Researcher: A tryptophan sits among other aromatic residues on a helix of our target, a DUF6841 domain-containing protein from Chloroflexota. The binder is a 63-residue minibinder.

Target: MNRAQIQAFLERYGQALSTGDLPAIAASWAIPALVLSETGAMAVSTAIQVESFFSQAVTWYHEQGIVATQPQLEQVTPLGERLAAVDVHWASLDKSGVEQASERAHYILHQGDDGQPRIQVALTRTA

Starting design: NSSSSEDIREFNELIRKLMLLFFYLSEKYEDDDNYETALAEFNAKFDAAIRDYKRRVAARRRQ

Predicted complex (target, then binder):
């Protein structure tokens, strides 16, 4: 899995988030996946779980005037042929395309047998 | 704009916390008779957290 494939995945995921394409958002996760924090690991066990959470989140972001998010790939650390640790800067954009805020995300991506990278682990901070 | 950026940054943090809670509850109550009740409680907490966020943002704008 190379940097170009990772960049393309992040752009597709960002587009899915921006448009609220719930099936595409769920397809970006390698189910079963993990959300990992300092307090523990939470399983992502079904596409329905992903769709349910993000349906609410997308609506609330739109109400804040945030209509898009764009990735800036900061670091790729290969962990094997089909595994990489990835650091991404996500920009939150308003209707004019102006970045209102940003957030750093940390993922472990796994490339499936279909050649598609997916989120296997999302590292998140509570503070 | 600075205040708007701070508002959205706070919102991002809120959404991350709610994501952790959602997936925790989804795993805990997977195949449980109480799943629908747990989901309803999550939705109530989500709505309450959003209302509280909106109140805090409104108060900051009056400052």
């Amino acid at each position: 899995m190379n940097r170009a494939q990772i960049q393309a995945f992040l752009e597709r995921y960002g587009q899915a988030l921006s448009t609220g394409d719930l099936p595409a958002i769920a397809a970006s996760w390698a189910i079963p996946a993990l959300v990992l924090s300092e307090t523990g690991a939470m399983a992502v066990s079904t596409a329905i779980q992903v769709e349910s959470f993000f349906s609410q989140a997308v609506t609330w972001y739109h109400e804040q005037g945030i209509v898009a998010t764009q990735p800036q790939l900061e670091q790729v650390t290969p962990l094997g042929e089909r595994l990489a640790a990835v650091d991404v800067h996500w920009a939150s954009l308003d209707k004019s395309g102006v970045e209102q805020a940003s957030e750093r995300a940390h993922y472990i991506l796994h490339q499936g047998d279909d050649g598609q990278p997916r989120i296997q682990v999302a590292l998140t901070r509570t503070a | 704009n600075s205040s708007s950026s701070e508002d959205i940054r706070e919102f991002n943090e809120l959404i991350r916390k709610l994501m952790l809670l959602f997936f925790y509850l989804s795993e805990k109550y997977e195949d449980d008779d109480n799943y629908e009740t747990a989901l309803a409680e999550f939705n109530a907490k989500f709505d309450a957290a959003i209302r509280d966020y909106k109140r805090r943002v409104a108060a900051r704008r009056r400052q």

Modeller: All structures and binding outcomes here are computed, not measured. The starting design, our running best, has no reliable placement on the target.

Researcher: So its contacts are unknown. How do the binder mutations Ile8 to Val, Lys17 to Tyr and Glu27 to Leu, all in the first helix, affect binding?

Modeller: Predicted binding decreases. The placement stays uncertain, so contacts offer no explanation.

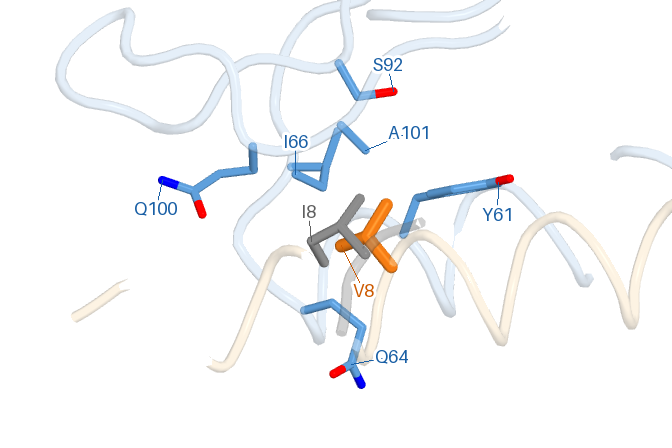
Ile8 to Val near target Tyr61, Gln64 and Ile66, with the old side chain gray, the new one orange and target residues blue. In every panel, a dashed line is a polar contact in that particular model; some don't hold up in repeat predictions, and the text doesn't count them.

Researcher: What is your verdict on Phe22 to Tyr, in the same helix?

Modeller: Neutral; predicted binding is about flat. The added hydroxyl leaves the position unresolved, and the starting design stays.

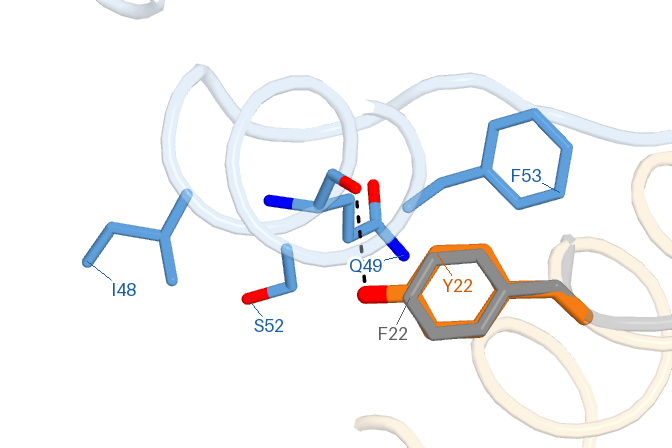
Phe22 to Tyr near target Gln49, Ser52 and Phe53.

Researcher: Do Ser5 to Arg, Glu13 to Ser and Lys17 to Arg together raise, lower or preserve binding?

Modeller: They raise it in the prediction, giving a new running best with a defined pose. Arg5 rests against target Gln100, Ser13 grazes target Glu103 and Thr126, and Arg17 brushes Thr126. Removing a negative charge near Glu103 may help, but no mutation is isolated.

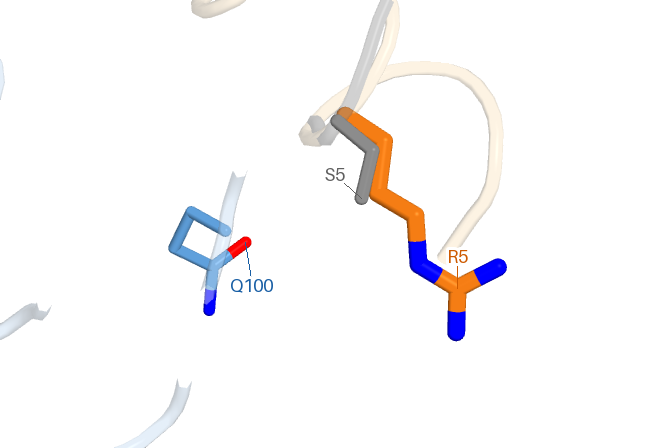
Ser5 to Arg beside target Gln100.

Researcher: Binder Phe22 lies against target Gln49, Ser52 and Phe53. Is binding lower or higher after Phe22 to Val?

Modeller: Much lower, as modelled, and the pose becomes uncertain. Valine probably cannot cover the helix surface as a ring does. Phe22 stays.

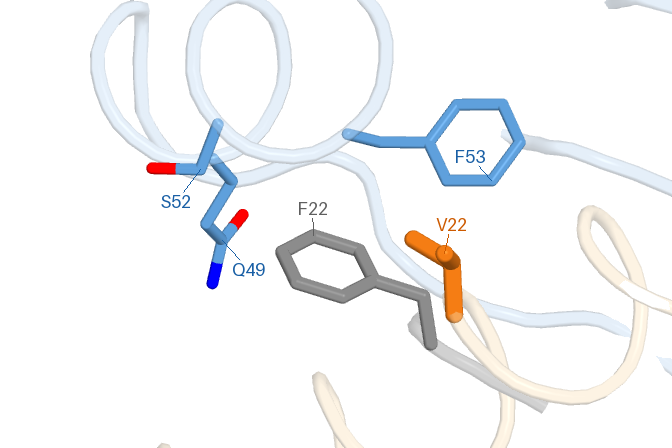
Phe22 to Val, laid onto the earlier design's pose, with target Gln49, Ser52 and Phe53.

Researcher: Binder Ile15 contacts target Phe53 and Tyr61, while Ile50, in the second helix, meets target Trp60. What is the impact of Ile15 to Lys with Ile50 to Leu?

Modeller: Expected binding decreases, with no dependable pose, so both are dropped. Burying lysine's charge among aromatic rings is the likelier problem, though the effects are not separated.

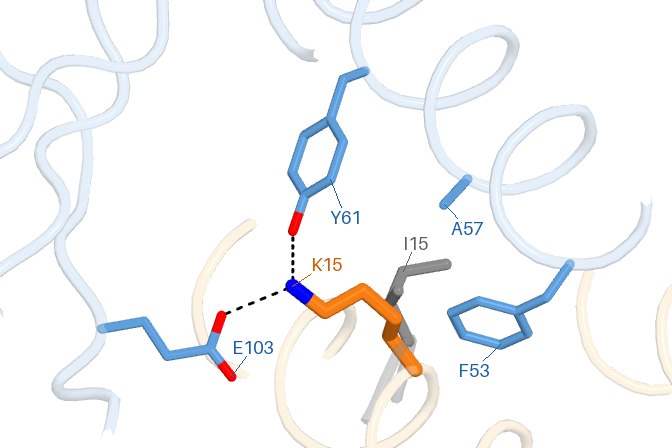
Ile15 to Lys near target Phe53, Ala57, Tyr61 and Glu103.

Researcher: Binder Glu27 only skims target Ala41, Met42 and Ala43. How do you judge Glu27 to Gln?

Modeller: Favourable; predicted binding goes up, and this becomes the running best. Gln27 hydrogen-bonds to the backbone of target Ala43. A neutral amide can both donate and accept hydrogen bonds, which probably suits this strand better than a carboxylate.

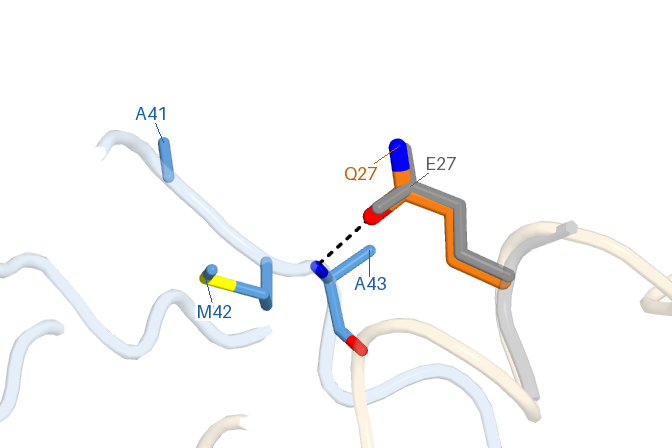
Glu27 to Gln beside target Ala41, Met42 and Ala43.

Researcher: Binder Arg9 lightly touches target Ala101. Does Arg9 to Glu raise, lower or preserve binding?

Modeller: It roughly preserves computed binding and is not kept. Glu9 is just as peripheral, which may explain why reversing the charge matters little, although binder Arg5 loses its packing against target Gln100.

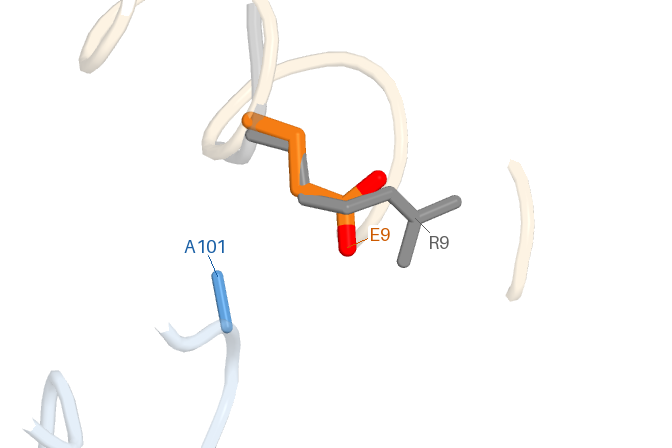
Arg9 to Glu beside target Ala101.

Researcher: Binder Leu20 sits against target Ser37, Met42 and Thr124. Is binding lower or higher after Leu20 to Val?

Modeller: Higher, by prediction, so Val20 joins the running best. It keeps target Met42 and Thr124 and gives up Ser37. A compact side chain may fit more easily here, though the contacts alone do not explain the gain.

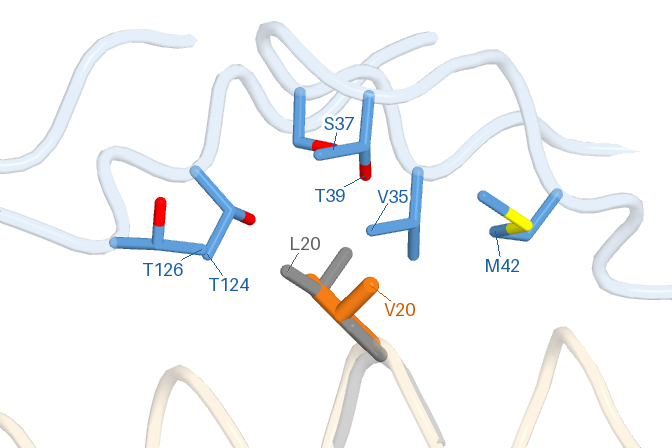
Leu20 to Val near target Ser37, Met42 and Thr124.

Researcher: Binder Phe23 nestles among target Val35, Met42, Val44 and Gln49, and Arg9 still grazes target Ala101. What do Arg9 to Ile and Phe23 to Ala do?

Modeller: Predicted binding decreases sharply and the placement becomes unreliable, so neither is kept. I suspect alanine leaves that hydrophobic patch uncovered, but Ile9 may contribute.

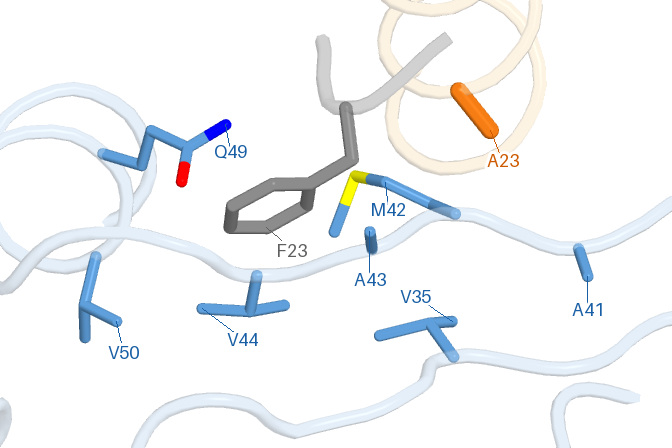
Phe23 to Ala near target Val35, Met42, Val44 and Gln49.

Researcher: Binder Asn12 hydrogen-bonds to target Tyr61 and packs against Glu103. Your verdict on Asn12 to Gln?

Modeller: Strongly unfavourable in the prediction; Asn12 stays. Gln12 touches both residues, but its hydrogen bond moves to target Ser92. Binder Asn43 also gains one to target Gln56. The extra methylene probably carries the amide past its better partner, Tyr61.

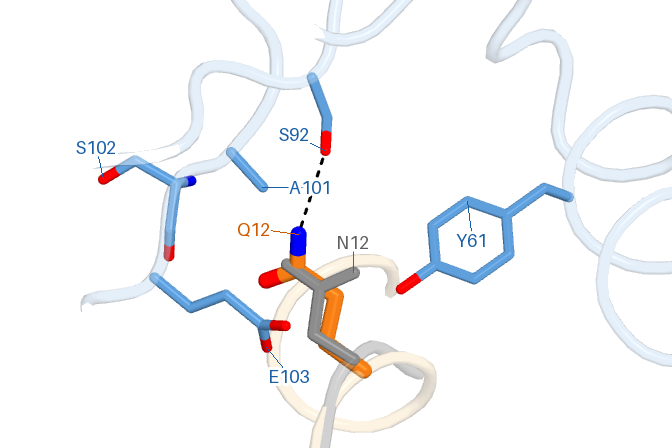
Asn12 to Gln near target Tyr61, Ser92 and Glu103.

Researcher: Back to binder Phe23, on target Val35, Met42, Val44 and Gln49. Does Phe23 to Leu raise, lower or preserve binding?

Modeller: It greatly lowers predicted binding and is discarded. Leu23 keeps the hydrophobic partners but misses Gln49. Binder Arg16 and Val20 lose their packing on target Thr124, although Asn43 again bonds to target Gln56. The site seems to need the ring's size and shape as well as hydrophobicity.

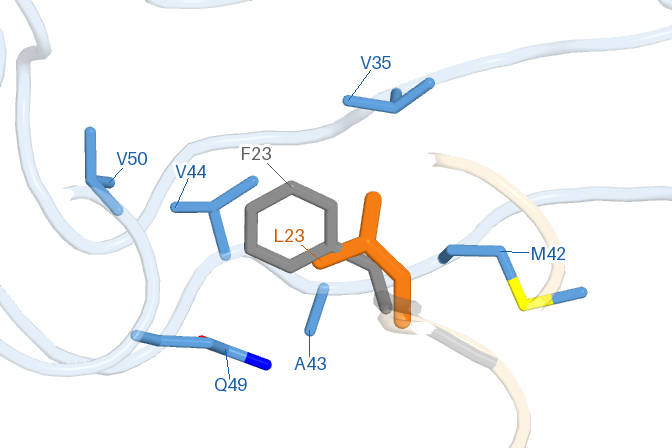
Phe23 to Leu near target Val35, Met42, Val44 and Gln49.

Researcher: Binder Arg17 rests on target Thr126 and Tyr24 on target Met42, with Phe22 and Phe23 placed as before. Is binding lower or higher after Arg17 to Val, Phe22 to Tyr, Phe23 to His and Tyr24 to Pro?

Modeller: Far lower, as computed, with no trustworthy pose, and none carries forward. Proline could disrupt the helix and histidine is more polar than phenylalanine, but the blame cannot be assigned.

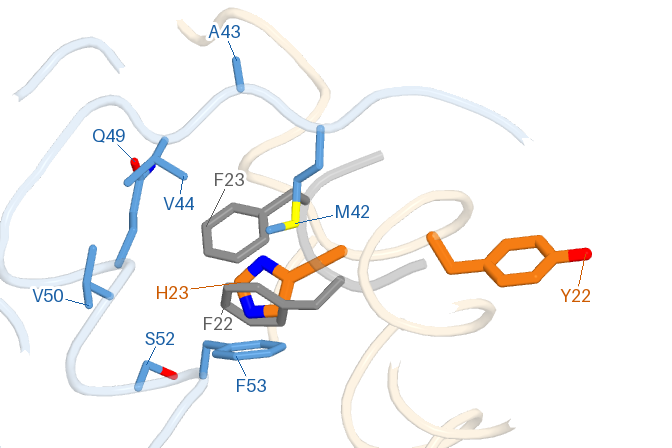
Phe23 to His and Phe22 to Tyr near target Met42, Val44, Gln49 and Phe53.

Researcher: In the binder's second helix, Phe42 packs against target Phe53. What is the impact of Phe42 to Tyr?

Modeller: Predicted binding is essentially unaffected, so Phe42 stays. Tyr42 only brushes target Phe53 and Gln56, while binder Met19 trades target Thr124 for Trp29 and Phe54. These shifts may cancel out.

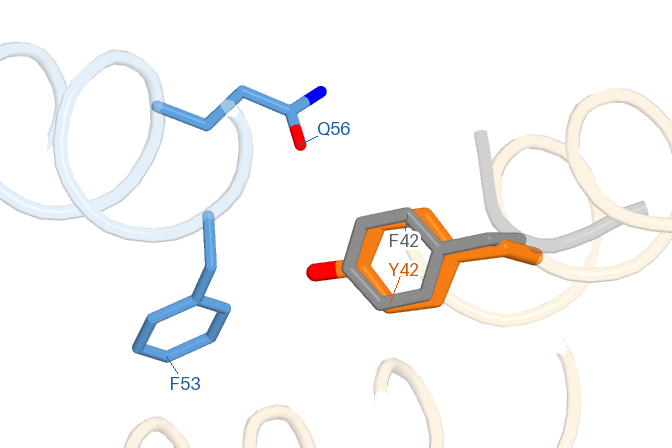
Phe42 to Tyr beside target Phe53 and Gln56.

Researcher: Binder Arg5 leans on target Gln100. Binder Arg16 forms a salt bridge with target Glu103, packs on Thr124 and hydrogen-bonds to the Arg125 backbone. How do you rate Arg5 to Lys with Arg16 to Gln?

Modeller: Unfavourable; modelled binding falls steeply, and both arginines stay. Lys5 merely skims target Gln100 and Ala101, and Gln16 just grazes target Arg125. Losing Arg16's charge and reach is the likelier cause, though it is not isolated.

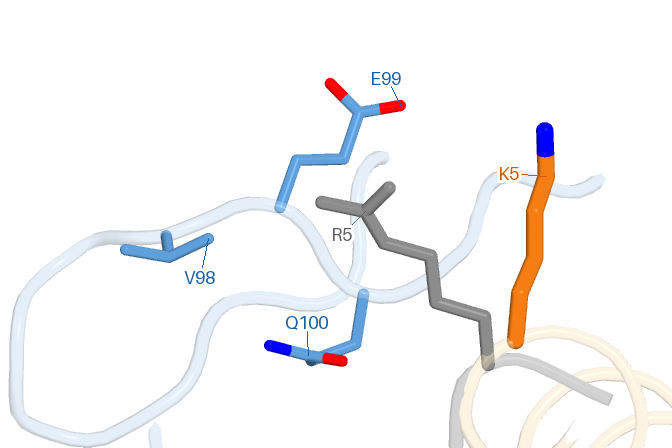
Arg5 to Lys near target Val98, Glu99 and Gln100.

Researcher: Binder Ile8 contacts target Ile66, Gln100 and Ala101. Does Ile8 to Leu raise, lower or preserve binding?

Modeller: It lowers predicted binding, so the running best stands. Leu8 keeps those partners and adds target Gln64, so the contacts do not explain the decline.

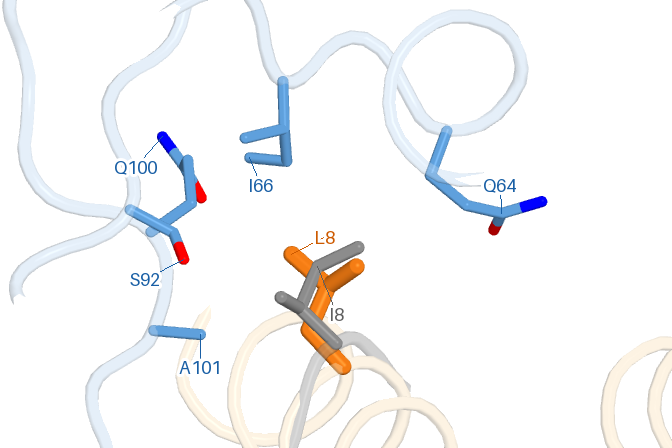
Ile8 to Leu near target Gln64, Ile66, Gln100 and Ala101.

Researcher: Binder Phe11 lies against target Trp60, Tyr61 and Gln64, Ser26 grazes target Gln49, and Ile8 and Arg9 sit as before. Is binding lower or higher after Ile8 to Leu, Arg9 to Glu, Phe11 to Met and Ser26 to Asn?

Modeller: Higher, in the prediction, and all four enter the running best. Leu8 touches target Ile66 and Gln100, Glu9 hydrogen-bonds to the target's Ser102 backbone, Met11 keeps the old ring's partners, and Asn26 packs against Gln49. Binder Arg5 leaves Gln100 for Ala101 and a salt bridge with target Glu99. Binder Ser3 gains a hydrogen bond to Gln64 as binder Tyr53 loses one. Neither Leu8 nor Glu9 helps alone, so the benefit may come from Met11, Asn26 or the combination.

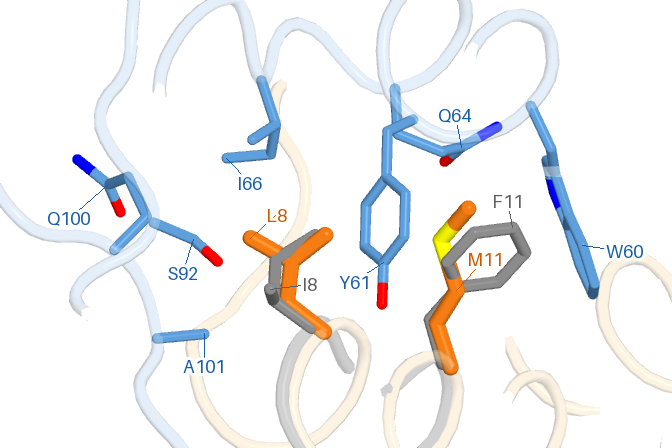
Ile8 to Leu and Phe11 to Met near target Trp60, Tyr61, Gln64 and Ile66.

Researcher: Binder Ile50 and Tyr53 both rest on target Trp60. What is the impact of Ile50 to Met with Tyr53 to Trp?

Modeller: Predicted binding increases, and both are kept. Each still contacts Trp60, and Trp53 also reaches target Gln64, while binder Leu8 loses target Ile66. A flexible methionine and a broader ring may enclose Trp60 better, but their shares are unknown.

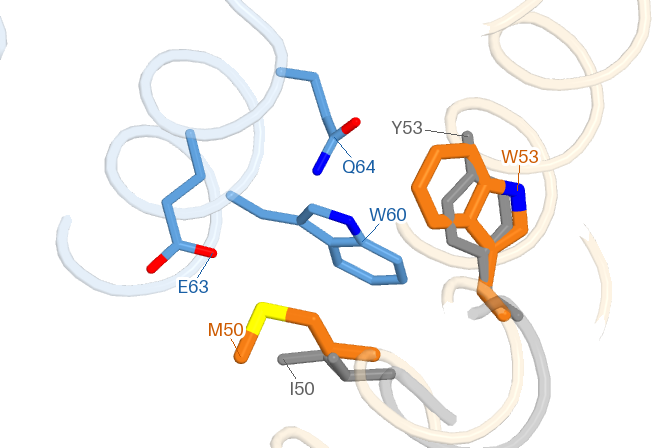
Tyr53 to Trp and Ile50 to Met near target Trp60, Glu63 and Gln64.

Researcher: Which design is best overall?

Modeller: That last one, predicted to bind far better than the start, with a confidently modelled interface: NSSSREDLEEMNSLIRRLMVLFFYLNQKYEDDDNYETALAEFNAKFDAAMRDWKRRVAARRRQ

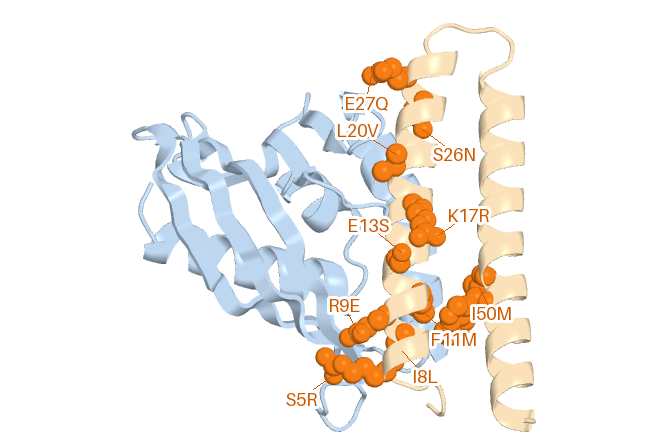
The final complex, with the target pale blue, the binder pale orange and side chains that differ from the start as orange spheres.

Researcher: What does this target want from a binder?

Modeller: The predictions favour hydrophobic cover for its aromatic helix. Binder Met11, Leu14, Ile15, Phe46, Met50 and Trp53 surround target Trp60, while binder Ile15, Met19, Phe22 and Phe42 meet target Phe53. Beside target Met42, they favour phenylalanine at binder position 23 and a compact valine at 20.

The favoured polar contacts are specific: binder Asn12 to target Tyr61, Gln27 to the target backbone at Ala41 and Ala43, and arginines at binder positions 5 and 16 to target Glu99 and Glu103. The predictions argue against shrinking the rings at binder positions 22 and 23 or lengthening Asn12. Less certainly, since these mutations come in groups, they discourage a charge at 15, a proline at 24 and losing the arginine at 16.